# Pairing a minibinder with the edge of a β-sheet

The edge of a β-sheet poses a double chemical problem. Its backbone offers hydrogen bonds that water can also satisfy, so a binder must both pair with it and suit the side chains on either face. Here the sheet belongs to a bacterial transcriptional repressor, and the binder is a 66-residue protein with a helix and three strands.

Target sequence: MKDSTEKLKTELGRHNIKLSYQRLKILEYLTENHTHPSVDMIFNDLKSTIPTLSRTTIYNTVNSLVDAGLVRPVYTSANELHYDIVTEPHAHFECEKCHRLIDLEYDFDSLPVPEAISGYQIRSKSVLFSGVCPDCQTPRAE

Starting binder: MSDLERTGLREAREFARYLGRDIDDLVSIEIRIELHRRDGGLRLFLVIVILFKKGKAIVRYELEPN

The two are predicted to dock like this:
């Protein structure tokens, strides 16, 4: 099986996600665009290709992918929800000026676990840093 | 200073150390529980927001519900 579409269909089937044209296109979008998109970004990029696509369909689809472990949620500093196709633990940096989310390697084994939750099973961990990226720190009149 | 405030300060020191930041750069720490509704049910998170004089860090732990 060398067709990336067939690999995507297989992954959807393994997770009991019903196949549809729209769901496949959303998953395909996520696998091709490592930009950590929001629902609005997916909608705006796909609406010319899929005129009947709704934000509700995208929201329901990506949350099904999150439930299946195929996508991870990323909350921005403004508490906006974005989605990451990379499911291995890693950190993000968000620029306060351009709002780009940048993947960072990070040591989650050393992340402190607060005593208040030490008895819980932790399903996932995330760290987000917020500041100004180098491109937005230009000191010249740019 | 309440017991909750003292607990939050201990957590702030631990996270400042982990993040390689000076505790004197700390402006605030907020610790909260969030419930997020999804089509598959509720998702439970502990969220720690650590504000420094320059920048901030947000740490989230997704917890298995009962």
């Amino acid at each position: 099986m060398k067709d990336s579409t067939e690999k995507l269909k297989t992954e959807l089937g393994r997770h009991n996600i019903k196949l549809s044209y729209q769901r496949l296109k959303i998953l395909e979008y996520l696998t091709e665009n490592h930009t950590h998109p929001s629902v609005d970004m997916i909608f705006n990029d796909l609406k010319s290709t899929i005129p009947t696509l709704s934000r509700t369909t995208i929201y329901n689809t990506v949350n099904s992918l999150v439930d299946a472990g195929l996508v991870r949620p990323v909350y921005t500093s403004a508490n906006e929800l974005h989605y990451d196709i990379v499911t291995e633990p890693h950190a993000h940096f968000e620029c306060e000026k351009c709002h780009r989310l940048i993947d960072l390697e990070y040591d989650f084994d050393s992340l402190p676990v607060p005593e208040a939750i030490s008895g819980y099973q932790i399903r996932s961990k995330s760290v987000l840093f917020s500041g100004v990226c180098p491109d937005c720190q230009t000191p010249r009149a740019e | 200073m309440s017991d909750l405030e003292r607990t939050g300060l201990r957590e702030a020191r631990e996270f400042a150390r982990y993040l390689g930041r000076d505790i004197d750069d700390l402006v605030s720490i907020e610790i909260r529980i969030e419930l997020h509704r999804r089509d598959g049910g509720l998702r439970l998170f502990l969220v720690i927001v650590i504000l420094f004089k320059k920048g901030k860090a947000i740490v989230r732990y997704e917890l298995e519900p009962n």

All structures and outcomes here are computed rather than measured, with each effect read from a comparison of predicted interfaces.

At the start, the binder's third strand runs along the target from Gln121 to Ser130. The binder's helix lies against the target's Tyr106, Leu111, Pro112 and Pro114, while its first strand reaches the target's Tyr75. Each variant is built on the best design so far.

## The first strand's tip and the paired edge

We begin with Arg38Met + Asp39Gly, which comes out ahead of the start in the prediction. At the end of the binder's first strand, arginine's hydrogen bond to target Asn63 gives way to methionine resting on target Pro73, Tyr75 and Leu81. In the adjoining loop, glycine removes a negative charge and grazes target Asn63 and Asp67. Either edit could be responsible, and both are carried forward.

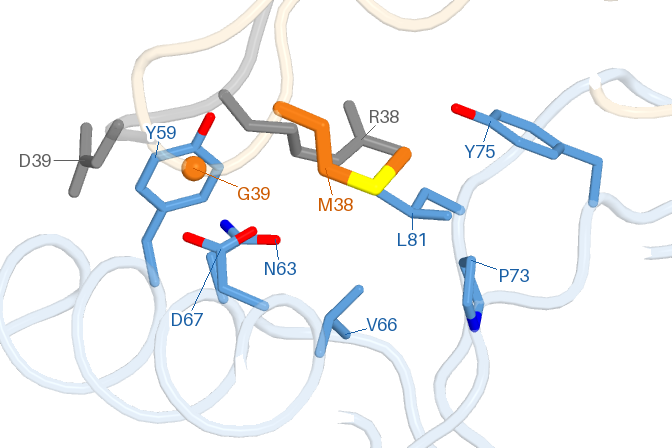
Arg38Met + Asp39Gly, with old side chains gray, new ones orange, and target residues including Asn63, Asp67, Pro73 and Tyr75 blue. Throughout, dashed lines are the polar contacts of just the one model drawn; a bond that most other predictions lack is treated as absent in the text.

Ala57Ser + Ile58Thr + Arg60His + Tyr61Ile, all in the pairing strand, scores below the best design so far. Backbone pairing survives, but positions 57 and 58 lose their packing against target Phe129, Ser77 and Leu128. Histidine lacks arginine's hydrogen bonds to target Tyr75 and Asn79, and isoleucine cannot make tyrosine's bond to the backbone of target Pro112. Pairing alone seems insufficient.

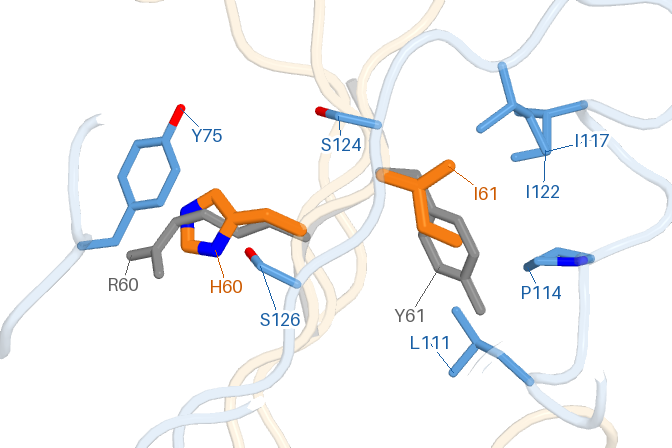
Tyr61Ile and Arg60His with target Tyr75, Leu111, Pro114, Ile117 and Ile122.

Met38Arg on its own comes out about level. Arginine's long aliphatic stem covers target Pro73 and Leu81 much as methionine does, and the residue also hydrogen-bonds to target Tyr75. This suggests that the first variant's gain comes mainly from Asp39Gly, perhaps by removing an acid near target Asp67 or letting the loop turn more easily. The binder keeps Met38.

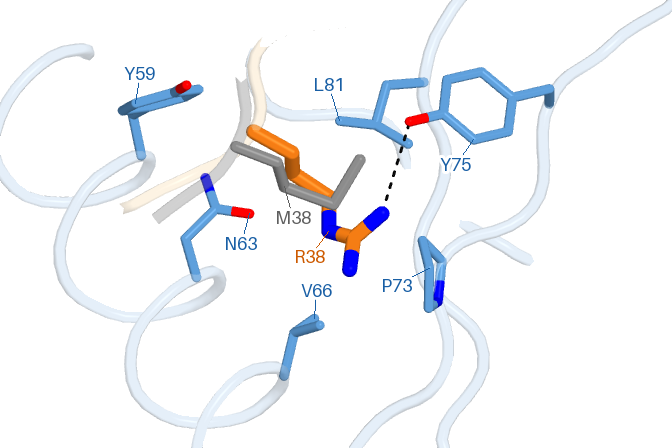
Met38Arg beside target Val66, Pro73, Tyr75 and Leu81.

With Glu11Trp + Tyr18Leu + Gly39Leu + Glu62Asp, the prediction is essentially unchanged. On the helix, tryptophan gains contact with target Leu111, Pro112 and Val127, while Leu18 gives up target Phe129. The loop's new leucine meets target Tyr59 and Asn63, but the strand's shorter Asp62 loses a salt bridge to target Arg123 and a side-chain bond to target Ser124. Gains and losses may cancel, and none of these edits is kept.

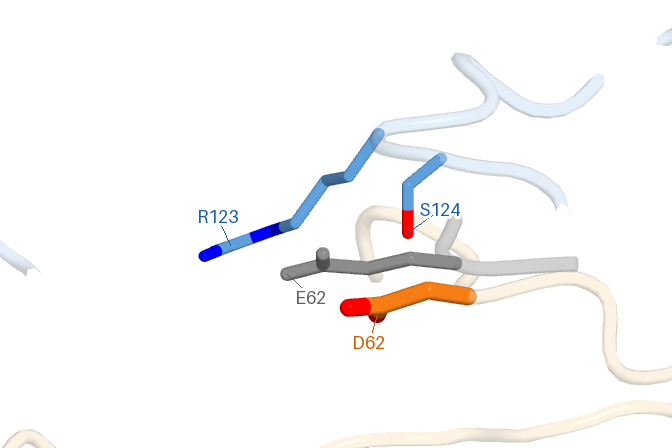
Glu62Asp opposite target Arg123 and Ser124.

Next, Asp22Ser + Ile33Phe + Met38Arg + Asn66Gln scores above the best design so far. Phe33, in the binder's first strand, reaches target Ile117, and the terminal Gln66 lies against target Tyr120, where neither predecessor makes lasting contact. Binder Ser22 stays clear of the target, and Arg38 still covers target Pro73 and Leu81. The added packing is a plausible cause, though no edit is isolated. All four go forward.

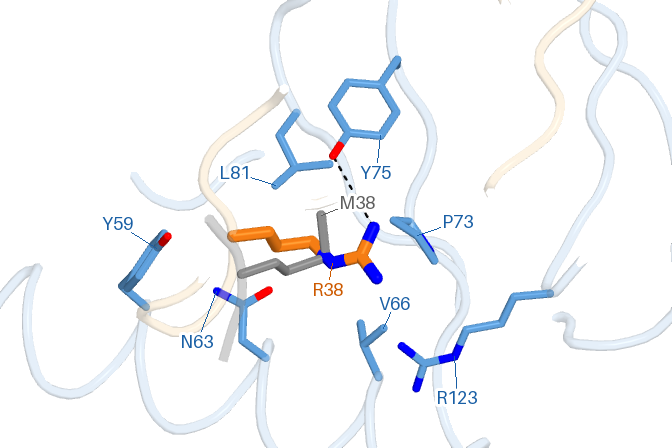
Met38Arg among target Asn63, Pro73, Tyr75, Leu81 and Arg123.

## Along the sheet, from target Ser130 to Tyr75

Lys56Asn + Arg60Tyr comes out behind. In the pairing strand, asparagine trades packing against target Ser130 for extra hydrogen bonding to it. Tyrosine still leans on target Tyr75, but drops arginine's bonds to target Asn79 and the backbone of Tyr75 and Thr76. A guanidinium group can donate hydrogen bonds in several directions, so its loss may be the cost, although this pair cannot establish that.

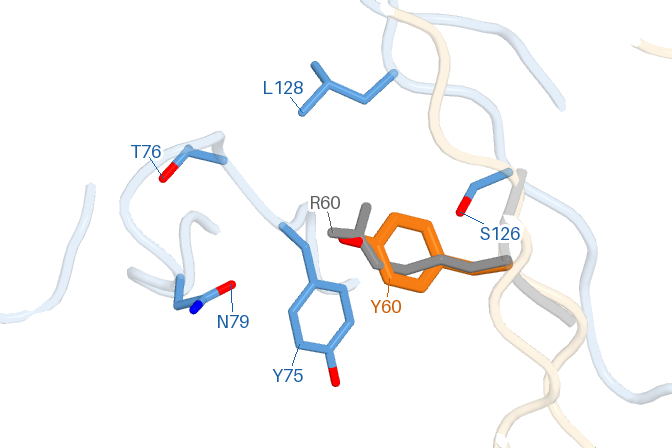
Arg60Tyr with target Tyr75, Thr76, Asn79 and Ser126.

Gly55Val, at the start of the same strand, comes out ahead and is carried forward. Valine only brushes target Phe129 and Ser130, so local contacts explain little. Its β-branched side chain favors strand geometry and may steady the pairing edge. The helix contacts also shift: binder Asp3 gains bonds to the backbone of target Glu115 and Ala116, while binder Glu14 and Phe15 leave target Pro112.

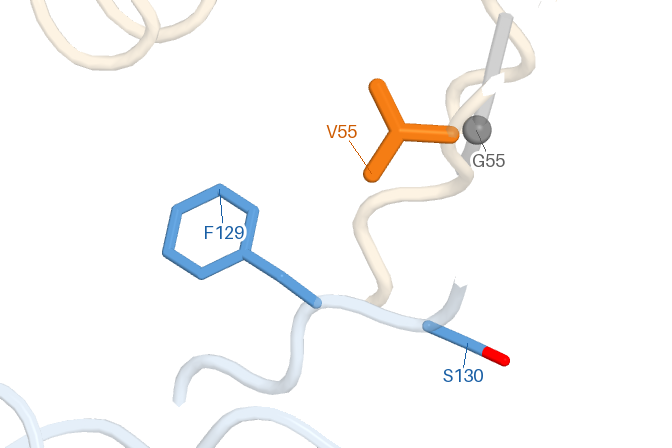
Gly55Val near target Phe129 and Ser130.

Phe45Trp + Ile58Trp, on the second and third strands, scores below this new best. Binder Trp45 adds target Pro73 to its contact with Tyr75, and Trp58 keeps isoleucine's partners, target Ser77 and Leu128. Meanwhile, binder Arg38 and Lys56 lose their packing against target Pro73 and Ser130, respectively. The larger rings may be displacing their neighbors for little return.

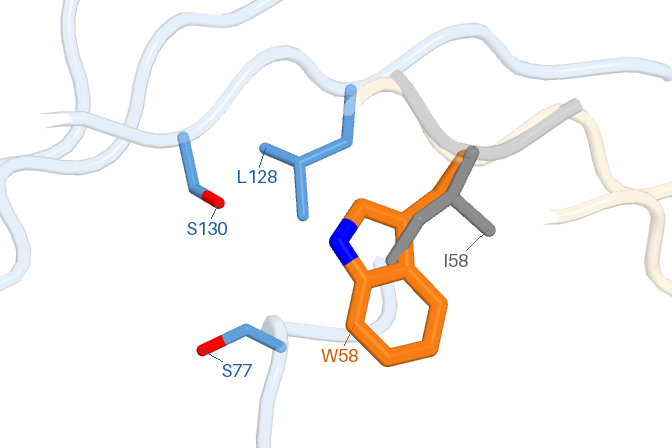
Ile58Trp with target Ser77, Leu128 and Ser130.

The single edit Arg60Ser falls behind in the prediction. Serine preserves the backbone pairing with target Ser126, but is too short to cover target Tyr75 or bond to Asn79 and the backbone of Tyr75 and Thr76. With the position isolated, we can infer that arginine's reach and hydrogen bonding matter here.

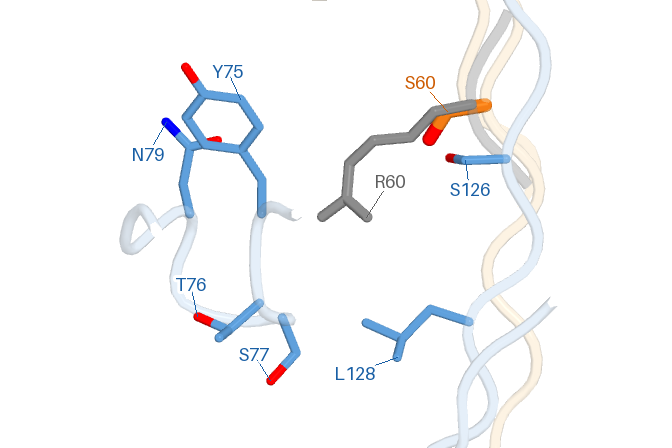
Arg60Ser alongside target Tyr75, Thr76, Asn79 and Ser126.

Glu34Ala, in the first strand, makes no appreciable difference. The glutamate only skims target Asn79, and alanine has no lasting contact at all. A side chain at the margin apparently has little to lose, and the best design so far retains Glu34.

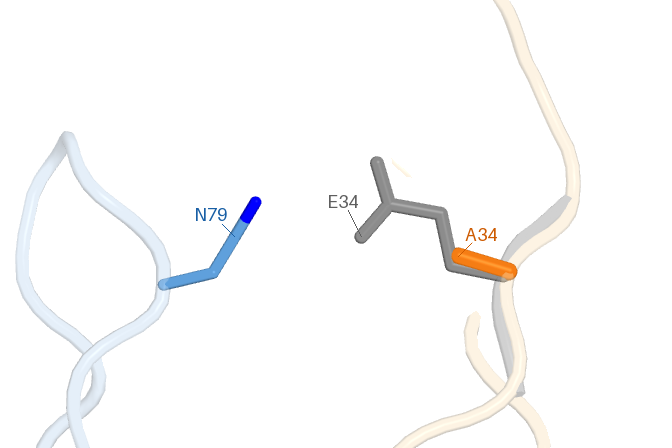
Glu34Ala near target Asn79.

## The helix and the surface beneath it

Moving to the helix, Phe15Tyr scores below the best design so far. Both rings sit against target Tyr106, Leu111, Val127 and Phe129, but tyrosine brings a hydroxyl that finds no hydrogen-bond partner on the target. Stripping water from that group in a greasy patch is a likely penalty. Binder Tyr61 also loses its bond to the backbone of target Pro112.

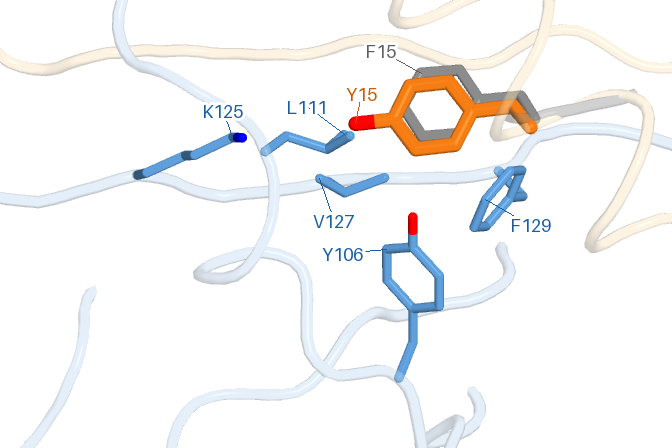
Phe15Tyr among target Tyr106, Leu111, Lys125, Val127 and Phe129.

Asp3Met + Phe15Met finishes about even and is not kept. Binder Met15 holds most of phenylalanine's contacts, missing only target Leu111, so a flexible nonpolar chain seems acceptable. At position 3, methionine loses the bonds to the backbone of target Glu115 and Ala116, but also removes a negative charge beside that glutamate. These effects may offset each other.

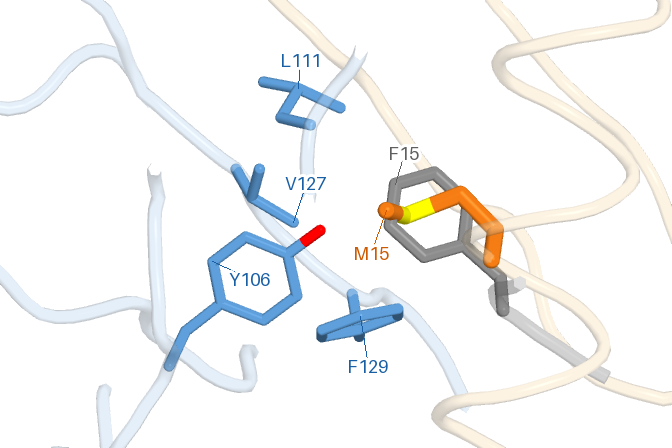
Phe15Met with target Tyr106, Leu111, Val127 and Phe129.

The prediction puts Phe15Arg + Gly39Asn behind. Arginine hydrogen-bonds to target Tyr106 and stays against Phe129, but lets go of target Leu111 and Val127. In the loop, asparagine adds contact with target Asn63 and a bond to Asp67. Given the result with tyrosine, a charge in the nonpolar patch is the likelier cause, though the edits come together.

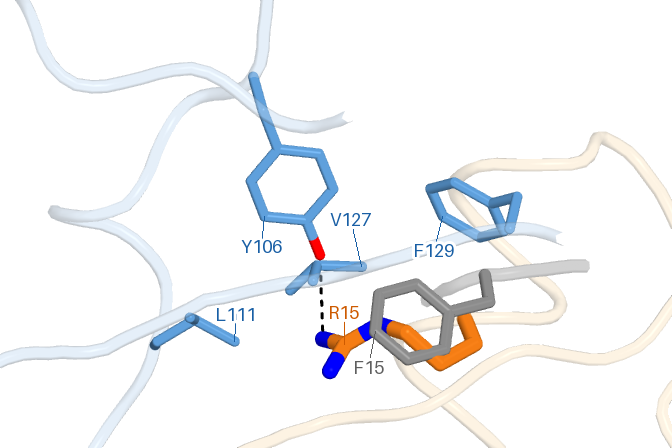
Phe15Arg beside target Tyr106, Leu111, Val127 and Phe129.

Leu4Tyr + Glu11Asp, nearer the start of the helix, also comes out behind. Leucine rests on target Pro114 and Ala116, whereas tyrosine finds no stable partner. Aspartate, a methylene shorter than glutamate, loses target Leu111 and Pro112, and binder Asp3 releases target Glu115 and Ala116. Together the edits appear to loosen this end of the helix from the target's loop.

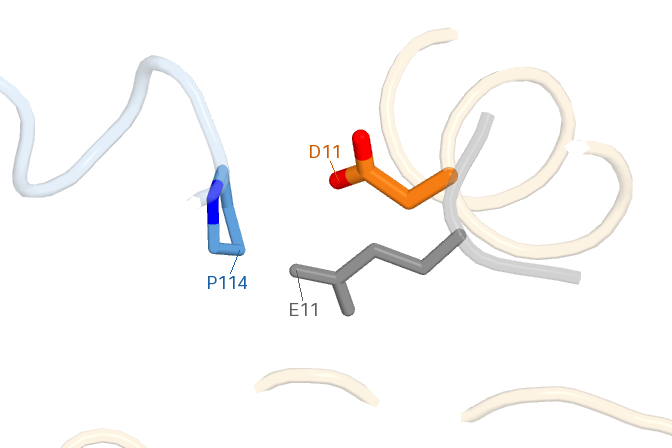
Glu11Asp near target Pro114, with the old binder laid onto the new pose.

## Both faces of the sheet

Phe33Ile + Arg38Phe + Lys56Ser + Arg60Val scores far below the best design so far. Position 33 loses target Ile117, and position 56 keeps only its backbone bond to target Ser130. Binder Phe38 exchanges target Leu81 and Tyr75 for Asn63 and Val66, while Val60 lacks arginine's side-chain hydrogen bonds. That loss echoes Arg60Ser, but the size of the drop probably reflects several losses together.

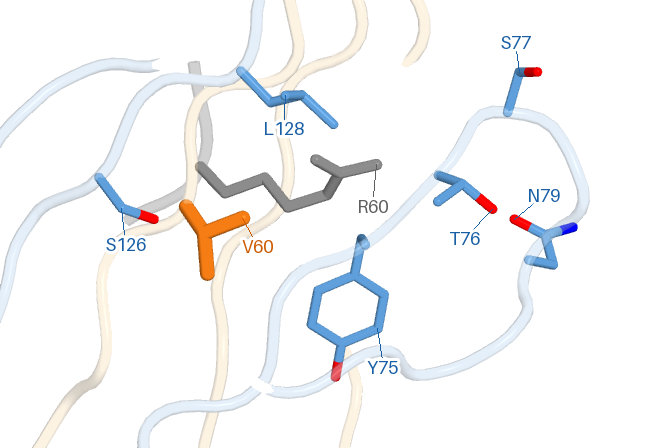
Arg60Val with target Tyr75, Thr76, Asn79 and Ser126.

Glu62Thr, in the pairing strand, comes out behind. Threonine keeps the same contacts with target Arg123 and Ser124, so these do not explain the result. Losing a negative charge near that arginine may matter, which would fit the level outcome of the variant containing Asp62. Farther away, binder His36 loses contact with target Tyr75 and Asn79.

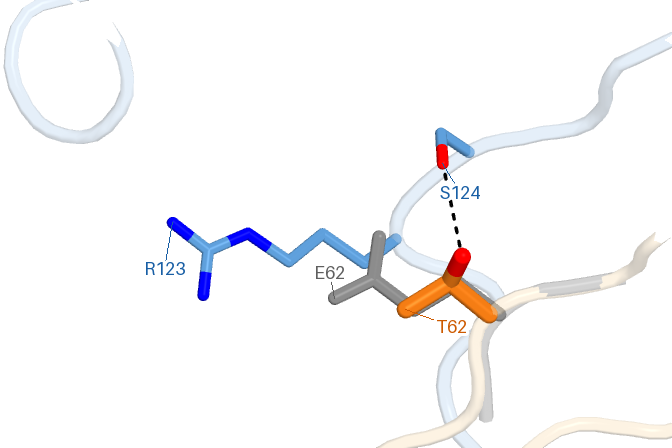
Glu62Thr opposite target Arg123 and Ser124.

Phe33Arg + Glu34Gln + Arg38Val + Ala57Met scores below the best design so far. Binder Met57 extends onto target Tyr106 and Val127, and Gln34 remains marginal. However, Arg33 gives up target Ile117, and Val38 holds target Pro73 without reaching Leu81 or Tyr75. The first strand's losses may outweigh the new packing, though no single edit can be blamed.

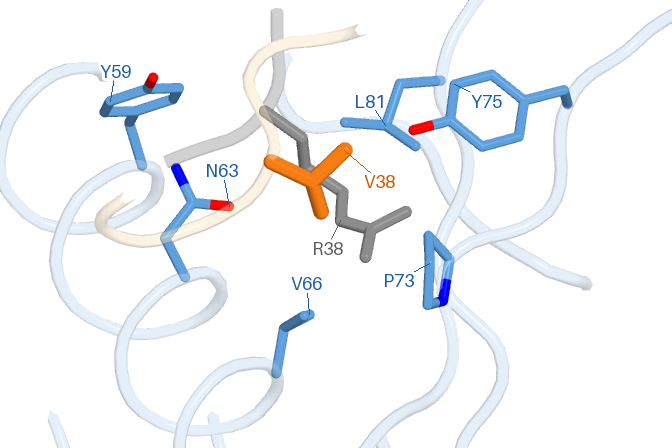
Arg38Val among target Val66, Pro73, Tyr75 and Leu81.

## The whole interface

The best design overall is the Gly55Val variant, which comes out far ahead of the start in the prediction and has a confidently modelled interface. It carries Asp22Ser + Ile33Phe + Asp39Gly + Gly55Val + Asn66Gln, with position 38 back at arginine.

Final binder: MSDLERTGLREAREFARYLGRSIDDLVSIEIRFELHRRGGGLRLFLVIVILFKKVKAIVRYELEPQ

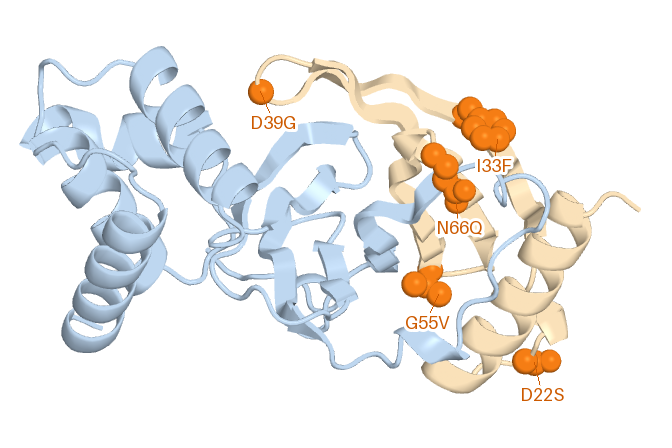
The whole final complex, with the target pale blue, the binder pale orange, and side chains that differ from the start as orange spheres.

So what does this target want? The predictions favor a binder strand paired through positions 56, 58, 60, 62 and 64, with valine preferred to glycine at 55. Along it, they favor arginine at 60, bonding around target Tyr75 and Asn79, and probably an acid at 62, near target Arg123. Binder Ile58 and Tyr61 supply packing, although neither is tested alone.

Around that strand, the predictions favor a nonpolar side chain at binder position 15, against target Tyr106, Val127 and Phe129, and glycine over aspartate at 39. Position 38 accepts the long chain of either arginine or methionine. Combined edits give more tentative support to binder Leu4, Glu11, Phe33 and Gln66, which line the target's loop from Leu111 toward Tyr120.

The changes to avoid, by these predictions, are a hydroxyl or probably a charge at binder position 15, a short side chain at 60, threonine at 62, and tryptophans at 45 and 58 together. A variant can keep its backbone pairing and still come out behind, so the side chains must suit their surroundings too.